The target is ATP-dependent (S)-NAD(P)H-hydrate dehydratase from Saprolegniaceae, or possibly one domain of it: MDPKVLVPSLSYDKHKGQYGKVGIVGGCVEYTGAPYYAGISALKTGADLCHVFCAPDAAIPIKCYSPELIVHPFLSPFLVTNVTSVLGRLDALVVGPGLGRDPDILDAAKTIIGAAKARQLPLVLDGDALFLVSTDLSLVHGYEQAILTPNIMEYTRLCVSLGLLDTLDLTQAATLPPQLVAAKLGHVTVLQKGHVDVVSDGVATTEQASQGCPRRCGGQGDVRAGRQHWNIPRMACRATLVRLIAIHDRDSRSTPRKPPATVAAPVSALCLAALGGSLLTRESARLAFATHGRATTTPDLIASIPTAFGTLFDS

The starting design is a 67-residue minibinder: MTKLEEVRKIGSIIEILLRAIGGSKKDIKELRRAFRKYRDNPENPEYYKKLMEAIERLVSKIKKALS

This is the structural model for those sequences.
């Protein structure tokens, strides 16, 4: 099934408030760029509003990057209730970009995940949110409205926590199919990024092999200095996933289920969203690389998102 | 309002004020740790006592800085 089915057609009758409200939980004093890139990427796909919920001391830098983001400095044990009160206004939530591993921030993230689940809010879990999940699998187990976007290290840690591996052996983890991991987590959706992207909810598996940008080819076995750009496509993909999930969730809540084409399982809709995010990220990277070559940066990729989105998803 | 909700609200005000007066990150982290211990073990009177002692100490620091 084509992910285009998740994107409503543009029309005068549908343009009011139908493009989604997204939240990003992340940002600490050390990592202020990642939540900004995730948020601005969501806006570049046409989201109506983007909220960033960050550590108090990360808020000013993130606000300075863009006035387009609504920044909430509330990731602490005392302030987290200011985040949970906003969750009802959101269509989807991303947890993890630049989150860090400070115990206070992780504690607040746990509270937010619990409140989002109670509201049936679609979740994308990335980065240090996946580290947190590895320490407490009950945070996501059986929550079929969750998408996990692990890299190989995060995937390996999940596999160890699930009892599928004894040690952090990346080579052995790479042989474990995402379908097994998704099923063991109670049918969450897993998007494993790699040479090909693999998406599974534990029942079905889809691969996406579209060539986007040679940077992925050059990153195999490379030194750390050449790897700082690997996170750029992941952040843009995750923000795009949040945007596509937000569009789908809003349509589901506002309109009775489409009778025959309702993918009966929310899992199927999340797999389509994950696939759409992968396609958009690869096409955006391809467009950016075609223009900027080896000098391609995250802003260049983000600038390509509207064109790539139109090519892939607009009719 | 529950006792936990009251303490959370007091803690948020103290954290905001400490940040406004340039208070140490160490004081904020200690207050947060005391709160988490009380929140996770509300039946243990020592954790509530230690939390109230931390609050009183920090209120004194804030009053001194504002005087």
């Amino acid at each position: 099934m084509d992910p285009k089915v998740l994107v409503p057609s543009l029309s005068y009758d549908k343009h009011k408030g139908q493009y989604g409200k997204v939240g990003i939980v992340g940002g600490c004093v050390e990592y202020t760029g990642a939540p900004y890139y995730a948020g601005i990427s969501a806006l570049k796909t046409g989201a109506d509003l983007c909220h960033v919920f960050c550590a108090p001391d990360a808020a000013i830098p993130i606000k300075c990057y863009s006035p387009e983001l609504i920044v909430h400095p509330f990731l602490s044990p005392f302030l987290v209730t200011n985040v949970t009160s906003v969750l009802g206004r959101l269509d989807a939530l991303v947890v993890g970009p630049g989150l860090g591993r400070d115990p206070d921030i992780l504690d607040a993230a746990k509270t937010i995940i619990g409140a989002a689940k109670a509201r049936q809010l679609p979740l994308v879990l990335d980065g240090d949110a996946l580290f947190l999940v590895s320490t407490d699998l009950s945070l996501v187990h059986g929550y079929e409205q969750a998408i996990l976007t692990p890299n190989i290290m995060e995937y390996t840690r999940l596999c160890v926590s699930l009892g599928l591996l004894d040690t952090l052996d990346l080579t052995q983890a790479a042989t474990l199919p995402p379908q097994l991991v998704a099923a063991k987590l109670g049918h969450v959706t897993v998007l494993q990024k790699g040479h090909v992207d693999v998406v599974s909810d534990g029942v079905a598996t889809t691969e996406q092999a579209s060539q986007g940008c040679p940077r992925r080819c050059g990153g195999q076995g490379d030194v750390r200095a050449g790897r700082q750009h690997w996170n750029i496509p992941r952040m843009a993909c995750r923000a795009t996933l949040v945007r596509l999930i937000a569009i789908h969730d809003r349509d589901s809540r506002s309109t009775p289920r489409k009778p025959p084409a309702t993918v009966a399982a929310p899992v199927s809709a999340l797999c389509l969203a994950a696939l759409g995010g992968s396609l958009l990220t690869r096409e955006s990277a391809r467009l950016a690389f075609a223009t900027h070559g080896r000098a391609t940066t995250t802003p260049d990729l983000i600038a390509s998102i509207p064109t790539a989105f139109g090519t892939l998803f607009d009719s | 309002m529950t006792k936990l909700e009251e303490v959370r609200k007091i803690g948020s005000i103290i954290e905001i004020l400490l940040r406004a007066i340039g208070g140490s990150k160490k004081d904020i982290k200690e207050l947060r740790r005391a709160f988490r211990k009380y929140r996770d073990n509300p039946e243990n009177p020592e954790y509530y006592k230690k939390l109230m002692e931390a609050i009183e100490r920090l209120v004194s620091k804030i009053k001194k800085a504002l005087s």

The site on the target combines a largely nonpolar patch (P56, P77, F78, L79, V80), the hydroxyl-bearing S76, T81 and T111, and the acidic D102, D104 and D107. S76, P77, F78 and D102 lie in loops, the rest in helices. All structures and binding outcomes here are computed, and none is an experimental measurement.

Every change is in the binder. Each mutant is made from and compared with the template, meaning the best design so far, initially the starting one.

Binder F35 lies in helix 2, with unknown contacts because the starting design cannot be placed reliably on the target. Does F35W make the binder stick better?

Prediction: No, modelled binding gets worse. The placement remains uncertain, so no contacts explain the effect of the larger ring.

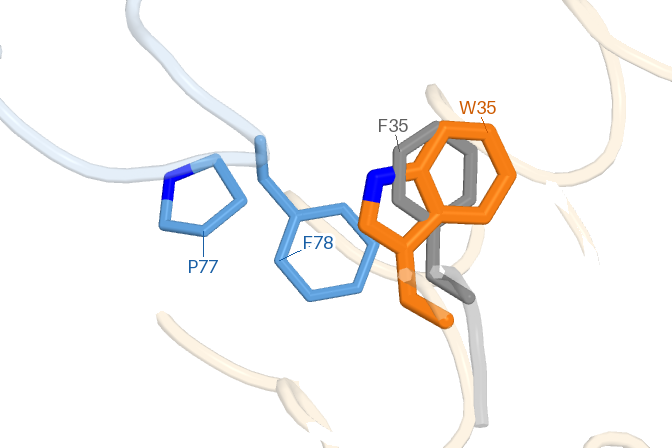
F35W near target P77 and F78, with the old side chain gray, the new one orange and target residues blue. The close-ups each come from a single predicted structure, whose polar contacts are dashed; some don't hold up in repeat predictions, and the text doesn't count them.

Binder G11 in helix 1 and R32 in helix 2 likewise have no established partners. Could G11I+R32A cost the binder some of its grip?

Prediction: Yes, the computed grip loosens. The mutant adds a branched side chain and trims a long, charged one, but without a dependable pose the cause is unclear.

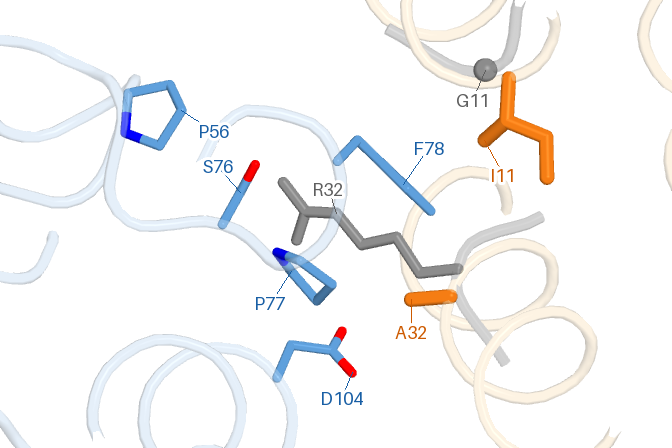
G11I+R32A with target P56, S76, P77, F78 and D104.

R8V+R36E replaces arginines of unknown contacts in helices 1 and 2. Does binding go up, down or stay flat?

Prediction: Down. The binder still finds no clear position. Losing positive charge might be unhelpful near an acidic site, though that is conjecture.

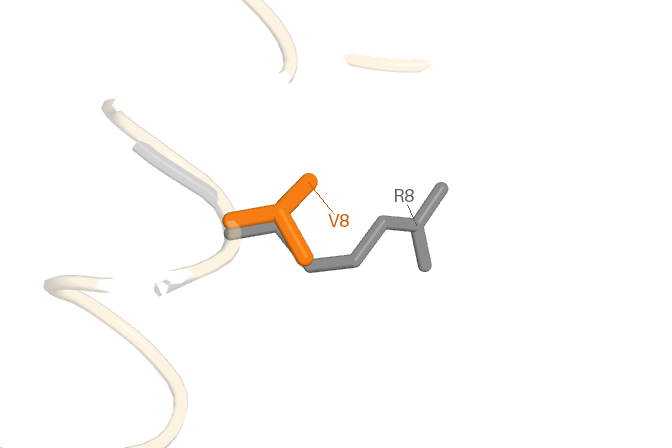
R8V, with the old binder laid onto the new pose and no target residue near enough to draw.

Binder R36 and R39 lie about a turn apart on helix 2, their partners undetermined. True or false: R36M+R39H would boost affinity?

Prediction: False; expected affinity goes down. This mutant also sheds positive charge, but offers no trustworthy interface to interpret. The starting design remains the template.

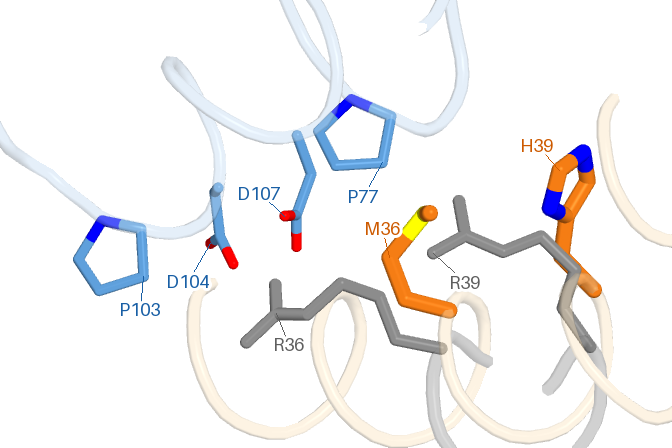
R36M+R39H with target P77, P103, D104 and D107.

Binder R32, F35 and R36 share a side of helix 2 and have no assigned contacts. After R32F+F35W+R36L, does the binder bind more or less avidly?

Prediction: Far more avidly, it seems, and a well-defined pose appears. F32 rests against target P77, F78 and D104, W35 against target F78, and L36 against target D107. The aromatic rings plausibly suit the proline and phenylalanine of the target loop, burying nonpolar surface. No single change can take the credit, and since F35W alone fares worse, context may matter. This mutant becomes the template.

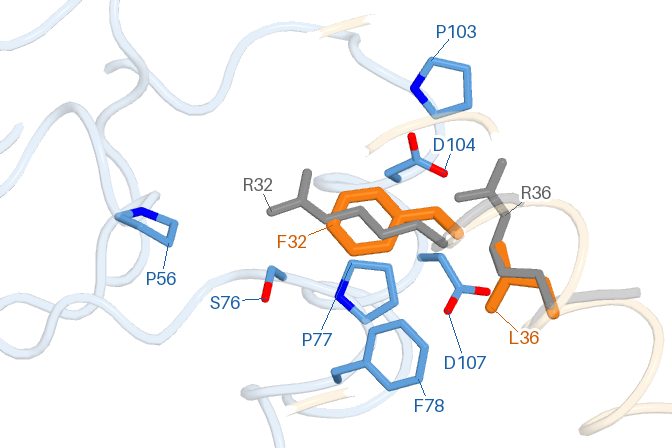
R32F and R36L with target residues including P77, F78, D104 and D107.

Binder F32 now touches target P77, F78 and D104. In your view, does F32D help the binder stick?

Prediction: No, it makes modelled binding far worse. D32 still touches target P77, but loses F78 and brings a negative charge close to D104. Binder R33 gains a salt bridge to target D104, and binder W35 and L36 reach target P77, without making up the difference. Lost aromatic packing and charge repulsion probably both contribute.

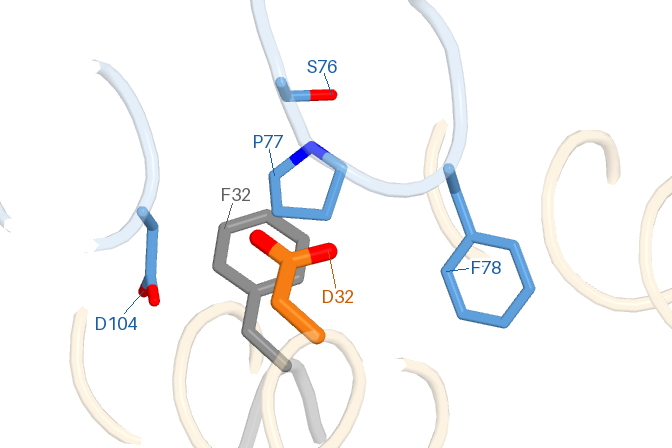
F32D with target S76, P77, F78 and D104.

In helix 1, G11 grazes target F78, while E15 hydrogen-bonds to target S76 and lies against F78 and L79. Could G11A+E15Q weaken the binder's grip?

Prediction: Yes, the computed grip loosens greatly, and the pose becomes uncertain. An added methyl may crowd target F78, or the neutral amide may be a poorer partner for target S76 than the carboxylate. The two effects cannot be separated.

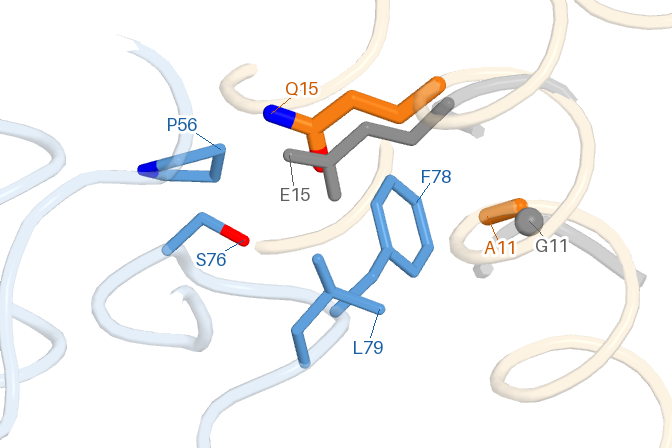
G11A+E15Q laid onto the earlier design's pose, with target P56, S76, F78 and L79.

Neither I14 in helix 1 nor P45 in helix 3 touches the target consistently. Up, down or flat: how does I14V+P45E affect binding?

Prediction: Up. V14 and E45 make no lasting target contact either, although binder W35 now reaches target P77. The contacts give no direct explanation; a smaller side chain at 14 or removal of a helical proline may adjust how the helices sit. Both changes join the template.

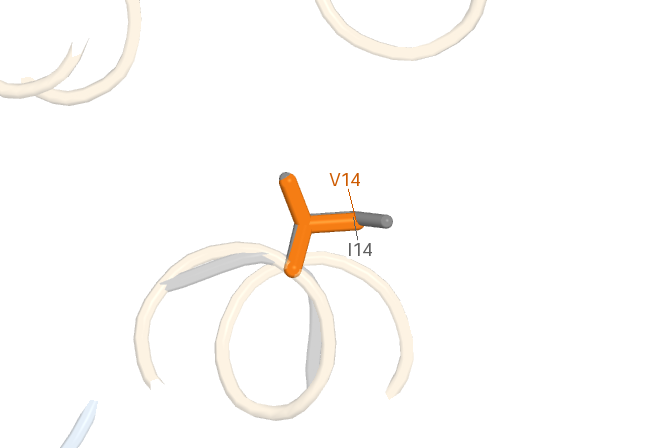
I14V, with no target residue close enough to be shown.

Binder F32 continues to lie against target P77, F78 and D104. True or false: F32M would raise affinity?

Prediction: False; expected affinity falls sharply. M32 touches the same residues, so the list of partners does not explain the loss. A flat, rigid ring probably fits this surface better than a flexible chain, even a hydrophobic one.

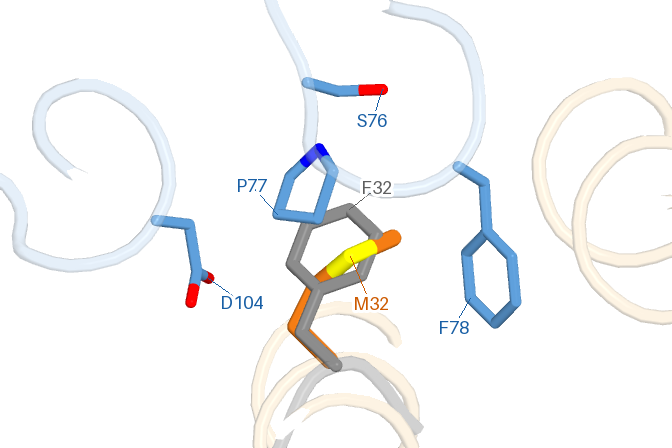
F32M with target S76, P77, F78 and D104.

I16 in helix 1 touches target L79. In helix 2, F32 covers target P77, F78 and D104, and R39 forms a salt bridge with target D107. After I16L+F32Y+R39H, is binding more or less avid?

Prediction: Much less avid, it seems. L16 retains target L79 and Y32 adds target S76, but H39 only brushes target D107, which now has the like-charged binder D40 nearby. Binder R8 also shifts, leaving target T81 and moving its hydrogen bond from the backbone of F78 to that of P77. The lost salt bridge is a plausible cause, though the tyrosine hydroxyl or the altered branching at 16 could contribute.

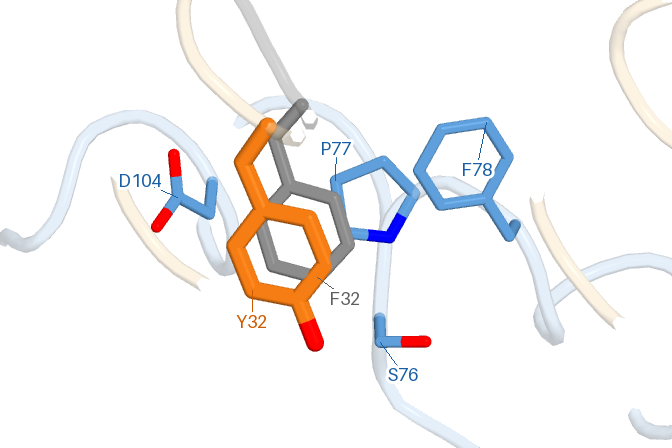
F32Y with target S76, P77, F78 and D104.

In the template, R8 hydrogen-bonds to the target's F78 backbone and to T81, against which it also rests. Does R8Q make the binder stick better?

Prediction: Yes, modelled binding improves. Q8 stays against target T81 and hydrogen-bonds to the backbone of target P77. A shorter, neutral amide may suit this uncharged stretch, since it is cheaper to strip of water than arginine. R8Q is carried into the template.

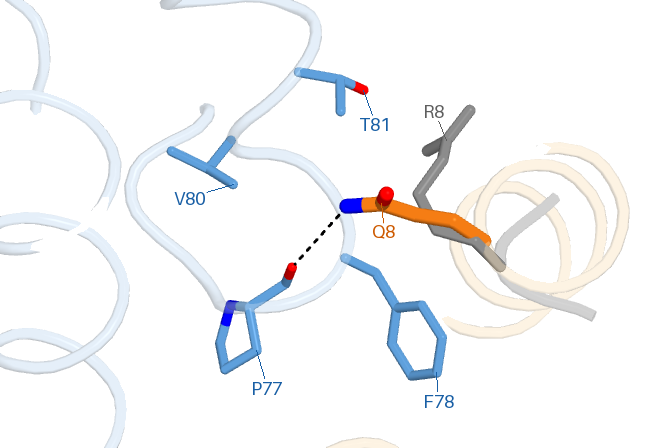
R8Q with target P77, F78, V80 and T81.

S12 in helix 1 and L31 in helix 2 both touch target F78, and binder L36 meets target D107. Could S12E+L31R+L36K cost the binder some grip?

Prediction: Yes, the computed grip loosens severely, and no reliable pose remains. Charged side chains around the target's nonpolar F78 are a likely problem, whatever attraction binder K36 might offer target D107.

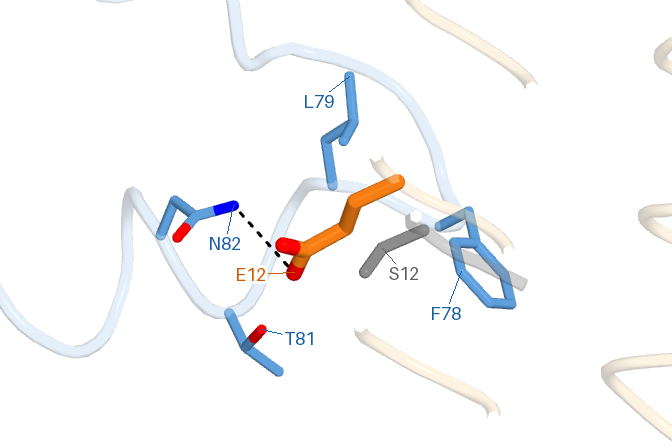
S12E with target F78, L79, T81 and N82.

Binder E15 hydrogen-bonds to target S76 and touches L79. In helix 2, K29 forms salt bridges with target D102 and D104, and L36 adjoins target D107. Does E15P+K29R+L36E send binding up or down, or leave it flat?

Prediction: Far down, with the binder's position now unresolved. Proline removes the hydrogen-bonding side chain and may distort helix 1, while E36 could repel target D107. K29R preserves the charge, but its own effect is hidden.

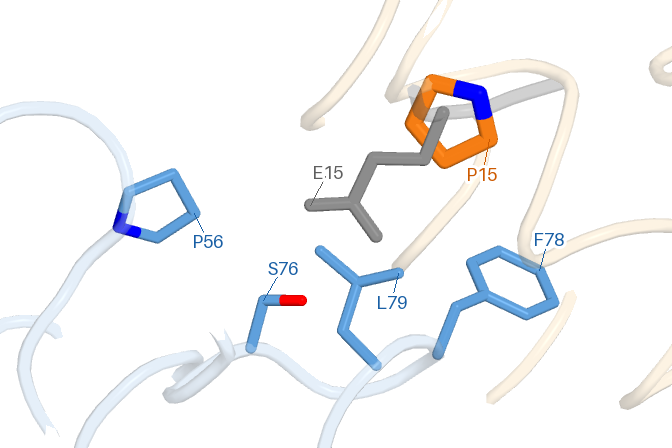
E15P laid onto the earlier design's pose, with target P56, S76, F78 and L79.

Binder G11 skims target F78, binder S12 rests on it, and binder K29 pairs with target D102 and D104. True or false: G11E+S12T+K29I would boost affinity?

Prediction: False; expected affinity drops steeply, and the pose is no longer dependable. Isoleucine cannot form the lysine's salt bridges, and extra bulk and charge beside target F78 may compound the loss.

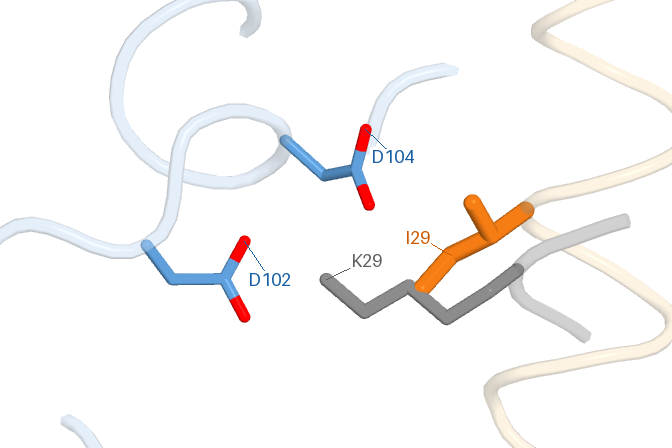
K29I laid onto the earlier design's pose, with target D102 and D104.

Binder E15 engages target S76 and L79, while binder L31 leans on target F78. After E15K+L31V, does the binder hold on more or less avidly?

Prediction: Far less avidly, it seems, with no settled placement. The charge reversal may break the hydrogen bond to target S76, and the shorter valine may fail to reach target F78. Either or both could be responsible.

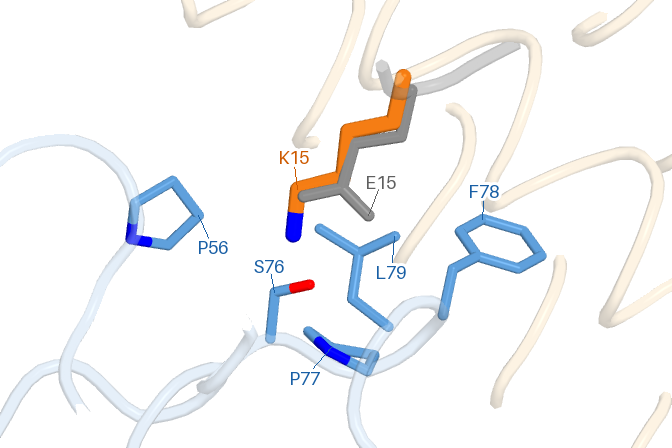
E15K laid onto the earlier design's pose, with target P56, S76, P77, F78 and L79.

Binder S12 contacts target F78, binder E15 contacts target S76 and L79, and binder F32 contacts target P77, F78 and D104. Would you expect S12E+E15Y+F32A to stick better?

Prediction: No, modelled binding is far worse. E12 touches target F78 and L79. Y15 lies along target S76, P77 and F78 and hydrogen-bonds to D104, while A32 keeps only target P77. Binder Q8 loses its hydrogen bond, I16 its contact with target L79, and K29 its salt bridge to target D104. The tyrosine appears to take over some of the missing ring's partners, perhaps at the expense of the surrounding fit.

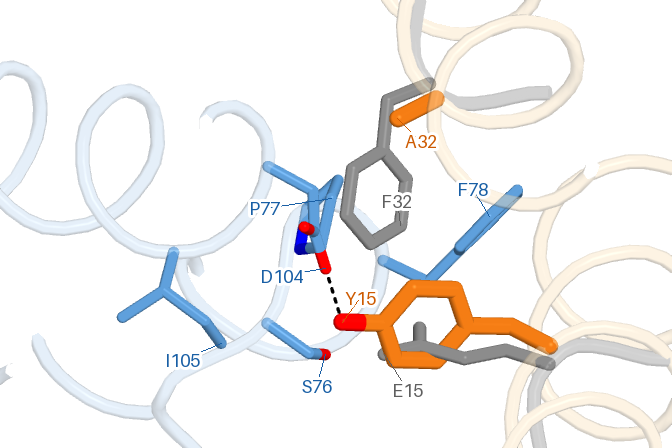
E15Y and F32A, with the old binder laid onto the new pose, beside target S76, P77, F78, D104 and I105.

Binder Q8 hydrogen-bonds to the target's P77 backbone and touches T81. In helix 2, K25 has no regular partner, and K29 bridges target D102 and D104. Could Q8H+K25E+K29R loosen the grip?

Prediction: Yes, the computed grip loosens. H8 hydrogen-bonds to the target's F78 backbone and rests on F78 and T81, R29 keeps the salt bridges, and E25 comes close to target D57. Repulsion between those acids is one possible cause, and the altered fit at position 8 another.

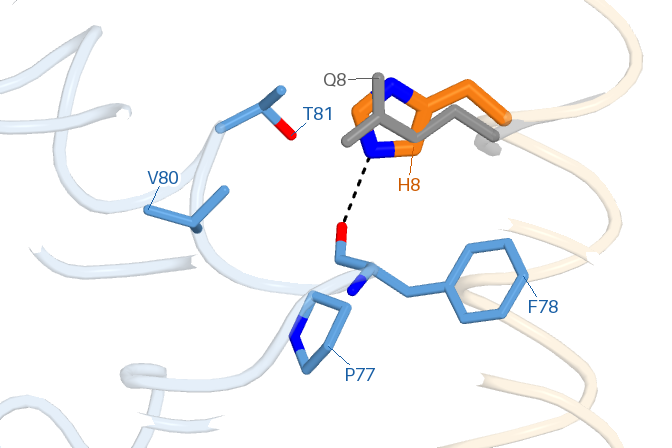
Q8H with target P77, F78, V80 and T81.

The best design overall carries R8Q+I14V+R32F+F35W+R36L+P45E, has a well-defined modelled interface, and is predicted to bind far better than the start: MTKLEEVQKIGSIVEILLRAIGGSKKDIKELFRAWLKYRDNPENEEYYKKLMEAIERLVSKIKKALS

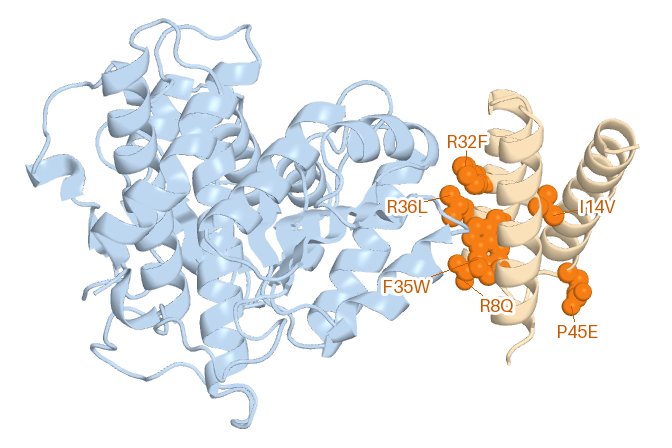
The final complex, with the target pale blue, the binder pale orange and side chains that differ from the start as orange spheres.

The predictions favor a binder that surrounds target P77 and F78 with nonpolar side chains from helix 2: L31, F32 and W35. The evidence is clearest for phenylalanine at 32, where both aspartate and methionine fare far worse. Nearby, the favored design meets the target's acids with positive charge, K29 facing target D102 and D104 and R39 facing target D107, with an uncharged leucine at 36.

On helix 1, the predictions prefer glutamine to arginine at 8. They also favor keeping small residues at 11 and 12 beside target F78 and glutamate at 15 for target S76, while binder I16 and R19 cover target L79 and P56. Away from the interface, binder V14 and E45 are supported only as a pair. Combined changes suggest, less firmly than single ones would, what to avoid: added charge or bulk around target F78, acids facing the target's aspartates, loss of the salt bridges, and proline in the middle of helix 1.